# An arginine-rich strand as a binding site: a minibinder against a DUF3261 domain

One arginine sets the character of this site. It lies on a strand of the target, a DUF3261 domain-containing protein from Alloalcanivorax, with other arginines close by, so a binder must offer negative charge without giving up the greasy contacts that hold two surfaces together. The sequence shown may be one domain of the full protein.

Target sequence: MPHRPLFLIALLVSLSGCQLWAPPDEGSRLPAPPFGEYREIQRGLEMRVGDDIHAARARFSLTPDSTHIVITNERDELMVEMRYQQKRLQVRRTPRLPPAISADDLIADLQLALWPLERLRAGLTPGWTLAADDEGRILRFNGTTEAQVDYQSDEPSSQPLPVYNARHDYLLILSPADPGA

The binder is a 71-residue minibinder that meets the target with two helices.

Starting binder sequence: MSEEALKKLDNILWSLQFMLKEREDYREEREEMIENGEDVEELDKIYIENMKKDMEFFYEEIEEFLEALRQ

The two are predicted to dock like this:
């Protein structure tokens, strides 16, 4: 067999395809477009990772052009701060946010529970679908469930909103912002 | 300057302010943890990763701003 460098070149070309198969831009989950108005929202938030439960509070500072979310623990210490504007997400993570919670997904998980369907659907990119009915919302990428919200059969506006992130296997439970009841 | 370019410049300014606050918060928290005898290894890993992402983000924002000016 002739010993040629072409054999090595053919092998390297084949391996190049393997390295490029991980598409960093395609299949990325993006936050929904901004809420569209000025609003301040607070919600109690429970983060469940396996058997671990972390109590928190989420503060939303919304403008027509941006989504800003600050999540703090029971001692009012920062867990994560997120800002989405002009299709760019900035995240400030701290050690108080459980490692299993994806800071990159977290803003979109919260929006899945709280945003109007029209806004959520406007933010979908190719491959992403959103199914919604009276029992909840299911976000899929190429048919695979990535996240879901389960509605209970009780009054819709006064109940905890469980959001399951299937990609990272954690559960968020949003409670009403004003516990003044 | 176009409305698009002005919004990109505003986002650059916001990103600078965000990074400055991040650095100050990191310094303050690190000092407090050391005073309490806590290990800062995890804090350092997280904030170094935050700062790396912020610099990549900042570079991209500047490139997008320059592109908007060329239009």
């Amino acid at each position: 067999m002739p010993h040629r460098p072409l054999f090595l070149i053919a092998l390297l070309v084949s391996l190049s395809g393997c390295q490029l198969w991980a598409p960093p831009d395609e299949g990325s989950r993006l936050p929904a477009p901004p809420f569209g108005e000025y609003r301040e929202i607070q919600r109690g938030l429970e983060m469940r990772v396996g058997d671990d439960i972390h109590a928190a509070r989420a503060r939303f500072s919304l403008t027509p052009d941006s989504t800003h979310i600050v999540i703090t623990n029971e001692r009012d210490e920062l867990m994560v701060e997120m800002r989405y504007q002009q299709k760019r997400l900035q995240v400030r993570r701290t050690p108080r946010l459980p490692p299993a919670i994806s800071a990159d997904d977290l803003i979109a998980d919260l929006q899945l529970a709280l945003w109007p369907l029209e806004r959520l659907r406007a933010g979908l990119t190719p491959g992403w679908t959103l199914a919604a009915d009276d029992e909840g919302r299911i976000l899929r990428f190429n048919g695979t469930t990535e996240a879901q919200v389960d509605y209970q059969s009780d009054e819709p506006s006064s109940q905890p909103l469980p959001v399951y992130n299937a990609r990272h296997d954690y559960l968020l439970i949003l409670s009403p912002a004003d516990p003044g009841a | 300057m176009s409305e698009e370019a002005l919004k990109k410049l505003d986002n650059i300014l916001w990103s600078l302010q965000f990074m400055l606050k991040e650095r100050e918060d990191y310094r303050e928290e690190r000092e407090e943890m050391i005073e309490n005898g806590e290990d800062v290894e995890e804090l350092d890993k997280i904030y170094i990763e935050n700062m790396k992402k912020d610099m990549e983000f900042f570079y991209e924002e500047i490139e997008e701003f320059l592109e908007a000016l060329r239009q």

The arginine is R92. In the starting design, the binder's D25 forms a salt bridge with it, while F18 and E22 lie against it. All three belong to helix 1. Helix 2 covers the neighbouring stretch, with F57 over R88 and Q90, and I46 over R93, T94 and P95. Every structure and every verdict on binding in this section is computed; nothing has been measured.

## Around R92 and the P95 edge

The first mutant carries L6R and E22D, both on helix 1. L6 has no lasting contact with the target, and E22 rests against R92. Predicted affinity is essentially unchanged, and the parent stays as it was. R6 still finds no partner, whereas D22 keeps its place against R92 and adds a salt bridge. Both acids carry the same charge, which probably explains why the exchange matters so little.

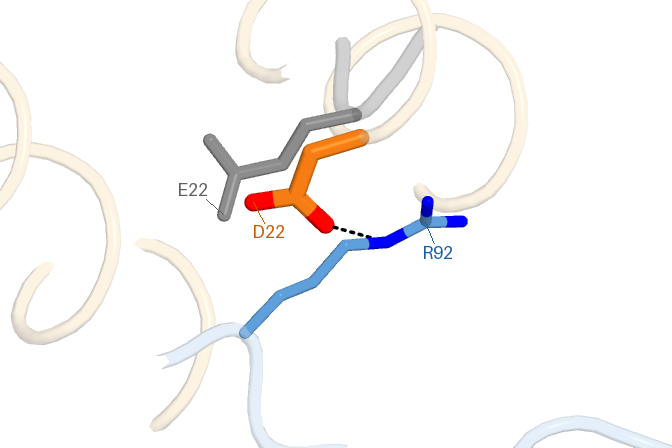
Close-up of E22D beside target residue R92, with the old side chain in gray, the new one in orange and the target in blue. Dashes in these pictures mark polar contacts in a single prediction; only those that persist from model to model count as bonds in the text.

The next mutant combines D25N on helix 1 with F57Y on helix 2. D25 holds the salt bridge with R92; F57 covers R88 and Q90. The predicted effect is negative, and the parent is kept. The model gives no reliable placement of this mutant, so its contacts cannot be read. Asparagine lacks the charge that pairs with R92, a plausible cost, but F57Y may contribute as well.

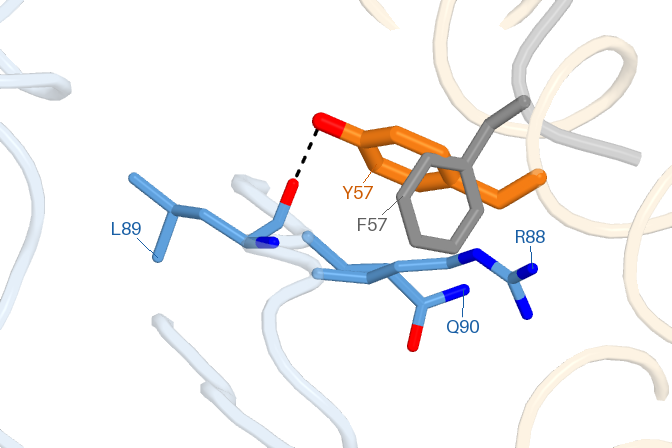
Close-up of F57Y near target residues R88, L89 and Q90.

In the following mutant, E29R sits near the end of helix 1 and E42D near the start of helix 2. E29 forms a salt bridge with R96, and E42 only grazes P95. The mutant scores below the parent in the predictions and is set aside. Again the predicted placement is too uncertain to yield contacts. E29R turns an attraction into a likely repulsion, since it would set one positive charge against another at R96; E42D keeps its charge and seems the milder change.

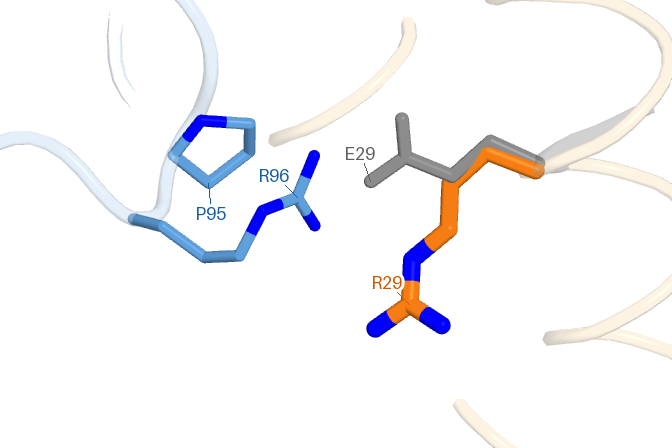
Close-up of E29R, laid onto the earlier design's pose, near target residues P95 and R96.

K21F and I46V come next. K21, on helix 1, lies close to R92 despite their like charges, and I46, on helix 2, rests against R93, T94 and P95. The modelled interface deteriorates, and the parent remains. No dependable contacts are available here either. Valine is smaller than isoleucine and may cover the P95 edge less well, though the share due to K21F is unknown.

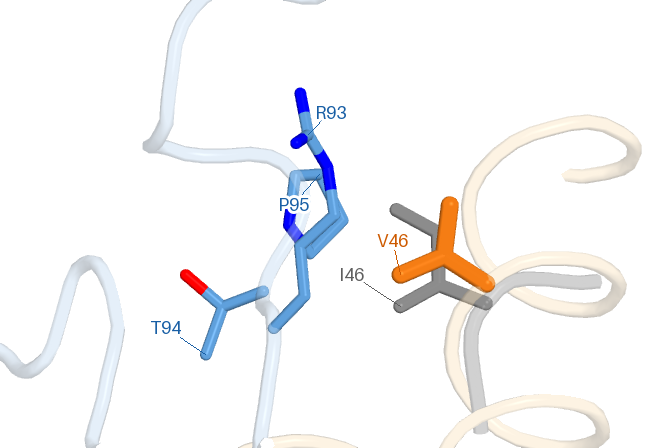
Close-up of I46V near target residues R93, T94 and P95.

## Helix 2 over R88, Q90 and V91

E22D now returns, this time with K53R on helix 2. E22 lies against R92 as before, while K53 makes no lasting contact with the target. Predicted affinity increases by a large margin, and this mutant becomes the new parent. R53 forms a salt bridge with the target's D104, hydrogen-bonds to the backbone of L89 and lies against Q90 and V91. Since E22D changes little when paired with L6R, K53R is the likelier source of the gain; arginine's larger, charged head group may reach partners that lysine does not.

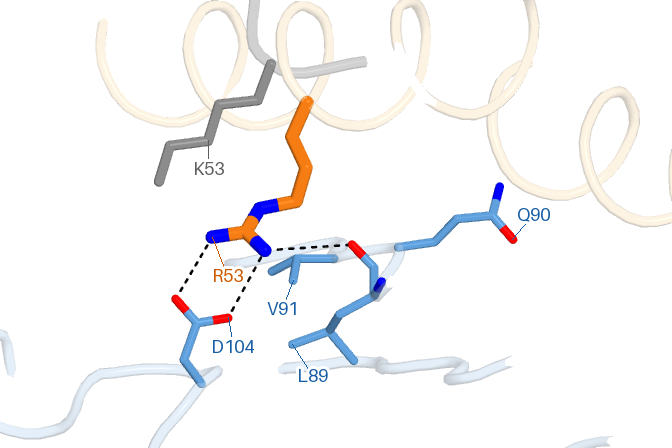
Close-up of K53R near target residues L89, Q90, V91 and D104.

Built on that parent, the next mutant brings F57V and E61N, both on helix 2. F57 covers Q85, R88 and Q90, and E61 hydrogen-bonds to Q85. The predicted effect is positive, so these replacements are carried forward too. V57 still rests on R88 and Q90, while N61 only skims Q86 and R88. Hydrogen bonds from N11 to R83 and from R53 to the backbone of L89 disappear, although the R53 salt bridge with D104 stays. The contacts do not explain the gain; they show only that the smaller, still greasy valine can serve at this position.

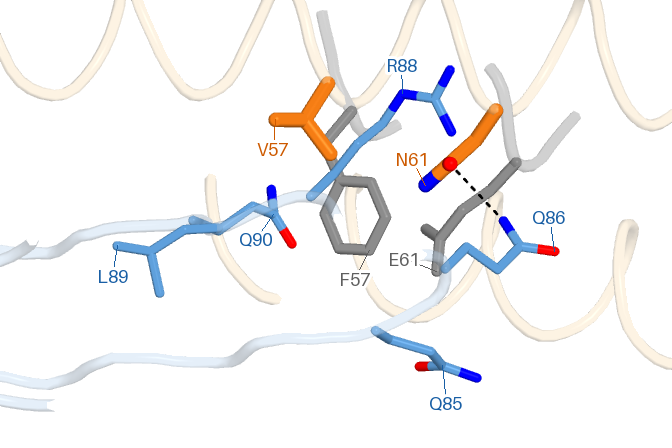
Close-up of F57V and E61N near target residues Q85, Q86, R88, L89 and Q90.

D54N and E64D form the next pair on helix 2. D54 lies against Q90 and hydrogen-bonds to the backbone of V91, and E64 pairs with R88 and hydrogen-bonds to Q86. The mutant scores above the parent in the predictions and takes its place. N54 and D64 reproduce the contacts of the residues they replace. Elsewhere, D22 gains a salt bridge with R92 and N61 a hydrogen bond to R88. These additions may help, but neither replacement can be credited separately.

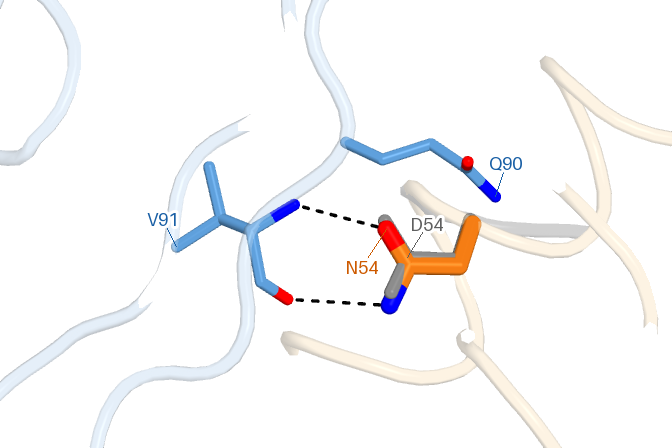
Close-up of D54N near target residues Q90 and V91.

## The R96 end and the P95 edge

Attention returns to the far end of helix 1 with E29M, joined by E42R on helix 2. E29 holds its salt bridge with R96, and E42 lies at the margin of P95. Predicted affinity stays level, and the parent is retained. M29 rests against T94 and P95 instead, while R42 lies against P95 and hydrogen-bonds to its backbone, despite sitting near the like-charged R93. Greasy contact may make up for the lost charge pair.

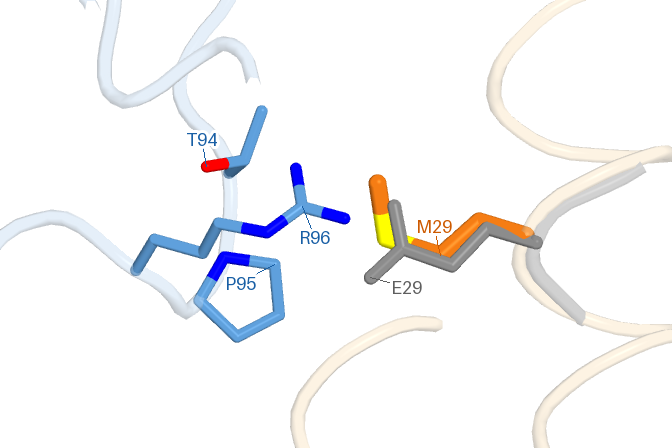
Close-up of E29M, with the old binder laid onto the new pose, near target residues T94, P95 and R96.

The next mutant joins K7R, early in helix 1, to I46K in helix 2. K7 forms a salt bridge with D65, and I46 covers R93, T94 and P95. The predicted effect is strongly negative, and the parent stands. The binder shifts on the target: R7 merely brushes D65, K46 finds no lasting contact, and D22 loses its salt bridge with R92. Putting a charged lysine where a greasy side chain sat, close to R93, is a likely cause, since K7R at least keeps the charge.

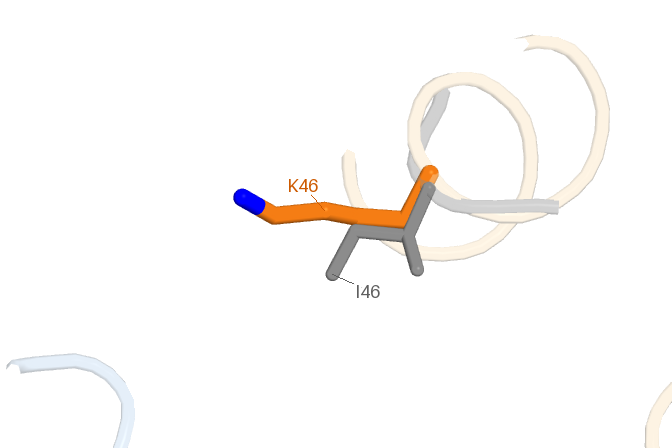
Close-up of I46K, with the old binder laid onto the new pose and no target residue close enough to be drawn.

E29F and I46G are tried together next. E29 pairs with R96; I46 again covers R93, T94 and P95. The modelled interface deteriorates, so the parent is unchanged. F29 does lie against T94, P95 and R96, but G46 reaches nothing, and the salt bridge between D22 and R92 is gone. Glycine has no side chain with which to cover the P95 edge, which may outweigh what phenylalanine gains.

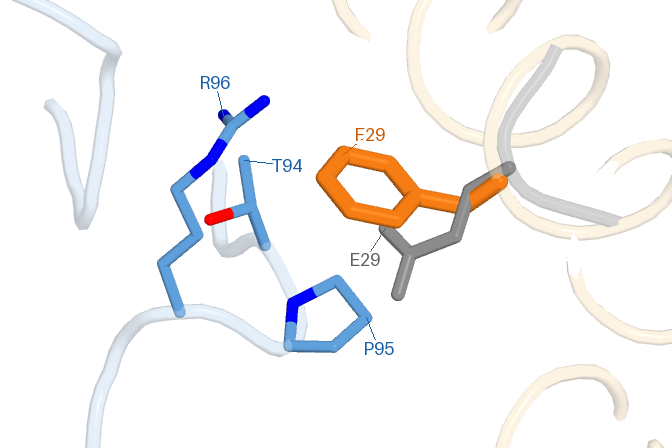
Close-up of E29F, with the old binder laid onto the new pose, near target residues T94, P95 and R96.

## F18 and the middle of the strand

F18E on helix 1 and N54E on helix 2 make up the following mutant. F18 spreads over E81, Q90, V91 and R92, and N54 lies against Q90 while hydrogen-bonding to the backbone of V91. Predicted affinity falls sharply, and the parent holds. E18 now sits near the like-charged E81, and E54 only skirts V91 and R92. D10 gains a salt bridge with R83, evidently too little to compensate. Replacing a broad aromatic ring with a charge beside E81 probably hurts, though N54E may share the blame.

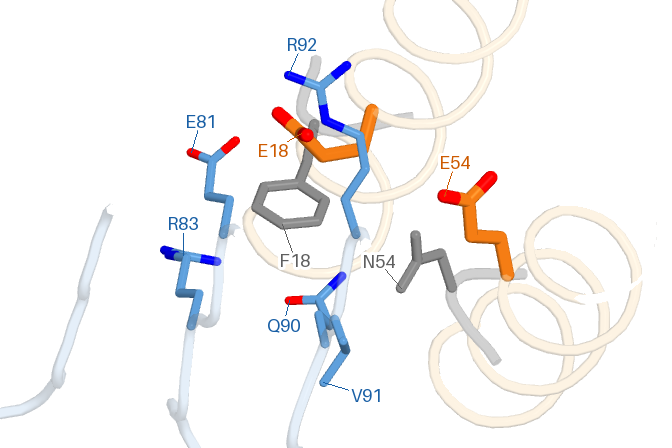
Close-up of F18E and N54E near target residues E81, R83, Q90, V91 and R92.

Another mutant changes F18 to glutamine, alongside L43F on helix 2. F18 has the same broad contact as before, and L43 rests against P95. The mutant scores far below the parent in the predictions and is not adopted. Q18 just touches E81, whereas F43 still rests against P95. Glutamine is uncharged, so repulsion cannot be the explanation here; the loss of greasy surface is the likelier one.

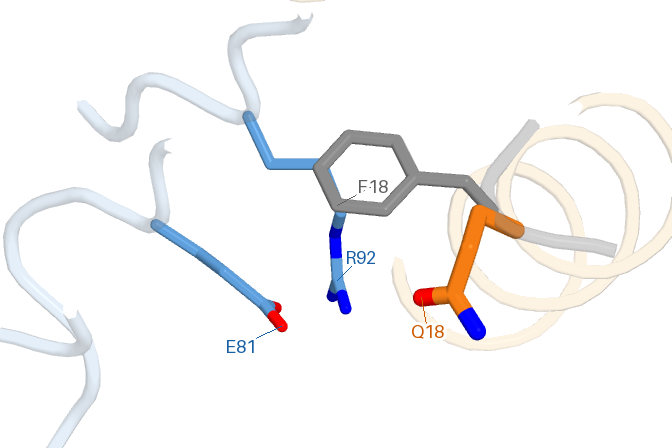
Close-up of F18Q, with the old binder laid onto the new pose, near target residues E81 and R92.

K21Q and N50E follow. K21 lies along R92 despite the like charge; N50, on helix 2, rests against R92 and R93 and hydrogen-bonds to the backbone of R93. Predicted affinity is much lower, and the parent is kept. Yet Q21 still lies along R92, and E50 keeps its contacts with R92 and R93, including the hydrogen bond, and adds V91. The salt bridge from D22 to R92 is lost, as is the contact between I46 and T94. These modest losses do not fully explain so large a drop.

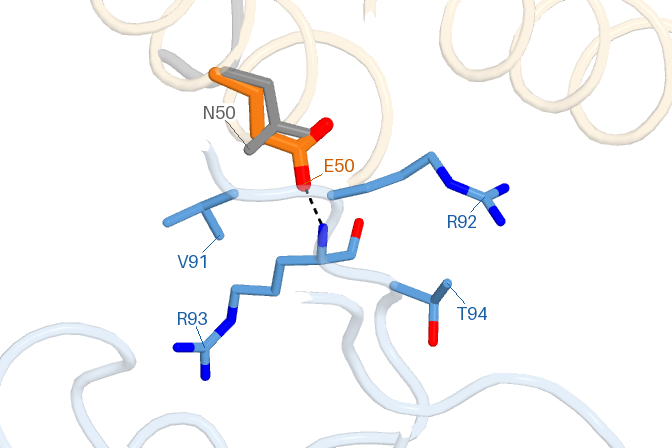
Close-up of N50E, with the old binder laid onto the new pose, near target residues V91, R92, R93 and T94.

## Charge pairs at the two ends

E29Q and D64S remove an acid from each helix. E29 pairs with R96, and D64 pairs with R88 and hydrogen-bonds to Q86. The predictions place this mutant level with the parent, which is retained. Q29 and S64 keep only marginal contact with R96 and Q86, and N61 loses its hydrogen bond to R88. Both replacements are polar, so the binder may give up these outer charge pairs without burying anything unsuitable.

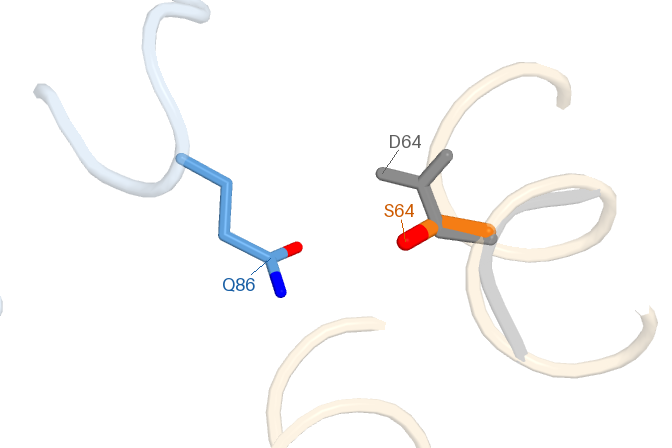
Close-up of D64S, with the old binder laid onto the new pose, near target residue Q86.

The next mutant holds L43D and N50R, both on helix 2. L43 rests against P95, and N50 again touches R92 and R93 and hydrogen-bonds to the backbone of R93. The predicted effect is strongly negative, and the parent stands. D43 makes no lasting contact, R50 moves to V91, and D22 loses its salt bridge with R92. A positive charge close to R92 and R93 is probably unwelcome, although the loss of L43 may matter as much.

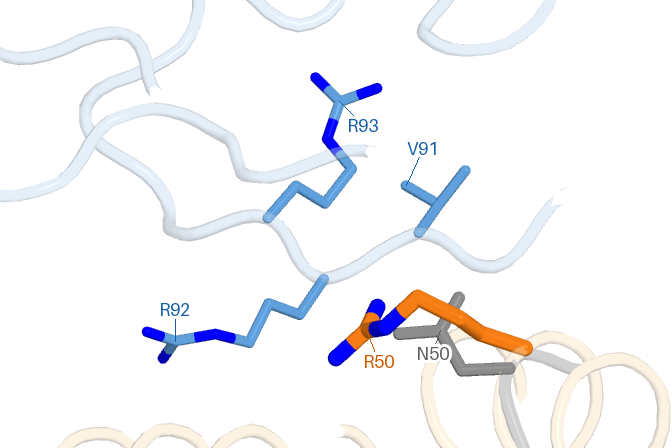
Close-up of N50R, with the old binder laid onto the new pose, near target residues V91, R92 and R93.

The best design overall is therefore the parent that already carries E22D, K53R, D54N, F57V, E61N and E64D. Its predicted affinity is far higher than that of the starting design.

Final binder sequence: MSEEALKKLDNILWSLQFMLKDREDYREEREEMIENGEDVEELDKIYIENMKRNMEVFYENIEDFLEALRQ

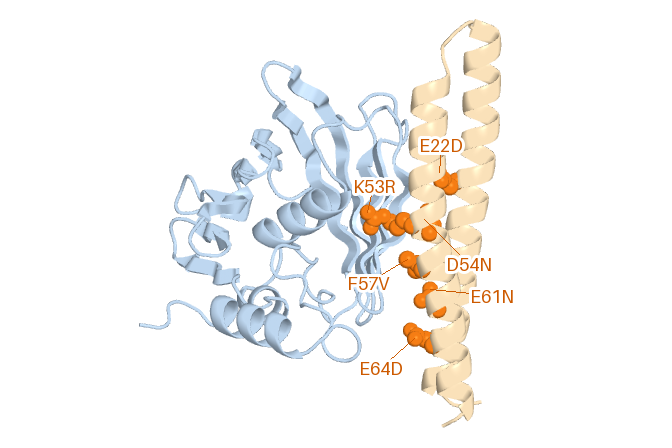
The whole final complex, with the target in pale blue, the binder in pale orange and the side chains that differ from the start as orange spheres.

## What this target wants from a binder

The predictions favor a greasy centre framed by well-placed charge. Position 18 appears to need a large aromatic side chain over E81, Q90, V91 and R92, since both polar substitutes coincide with large losses. Position 46 favors isoleucine against R93, T94 and P95: valine, lysine and glycine all accompany poorer predictions, though always with a second replacement. At position 57, valine serves well alongside N61.

Arginine at position 53, reaching D104, is the best-supported single gain. Near R92, an acid at position 22 suits the site, as either aspartate or glutamate, and D25 is best kept, though its only test also includes F57Y. Asparagine at position 50 seems hard to replace, as both glutamate and arginine accompany large losses. N54 works well, and glutamate there is doubtful.

The outer charge pairs look more forgiving. Position 29 tolerates methionine or glutamine in the pairings tried, and serine at position 64 costs nothing visible beside Q29. What to avoid is chiefly added positive charge facing R92, R93 or R96 from positions 29, 46 or 50, and polar groups where F18 or I46 should cover the strand. Arginine at position 42, tolerated beside M29, shows that the caution about positive charge depends on position.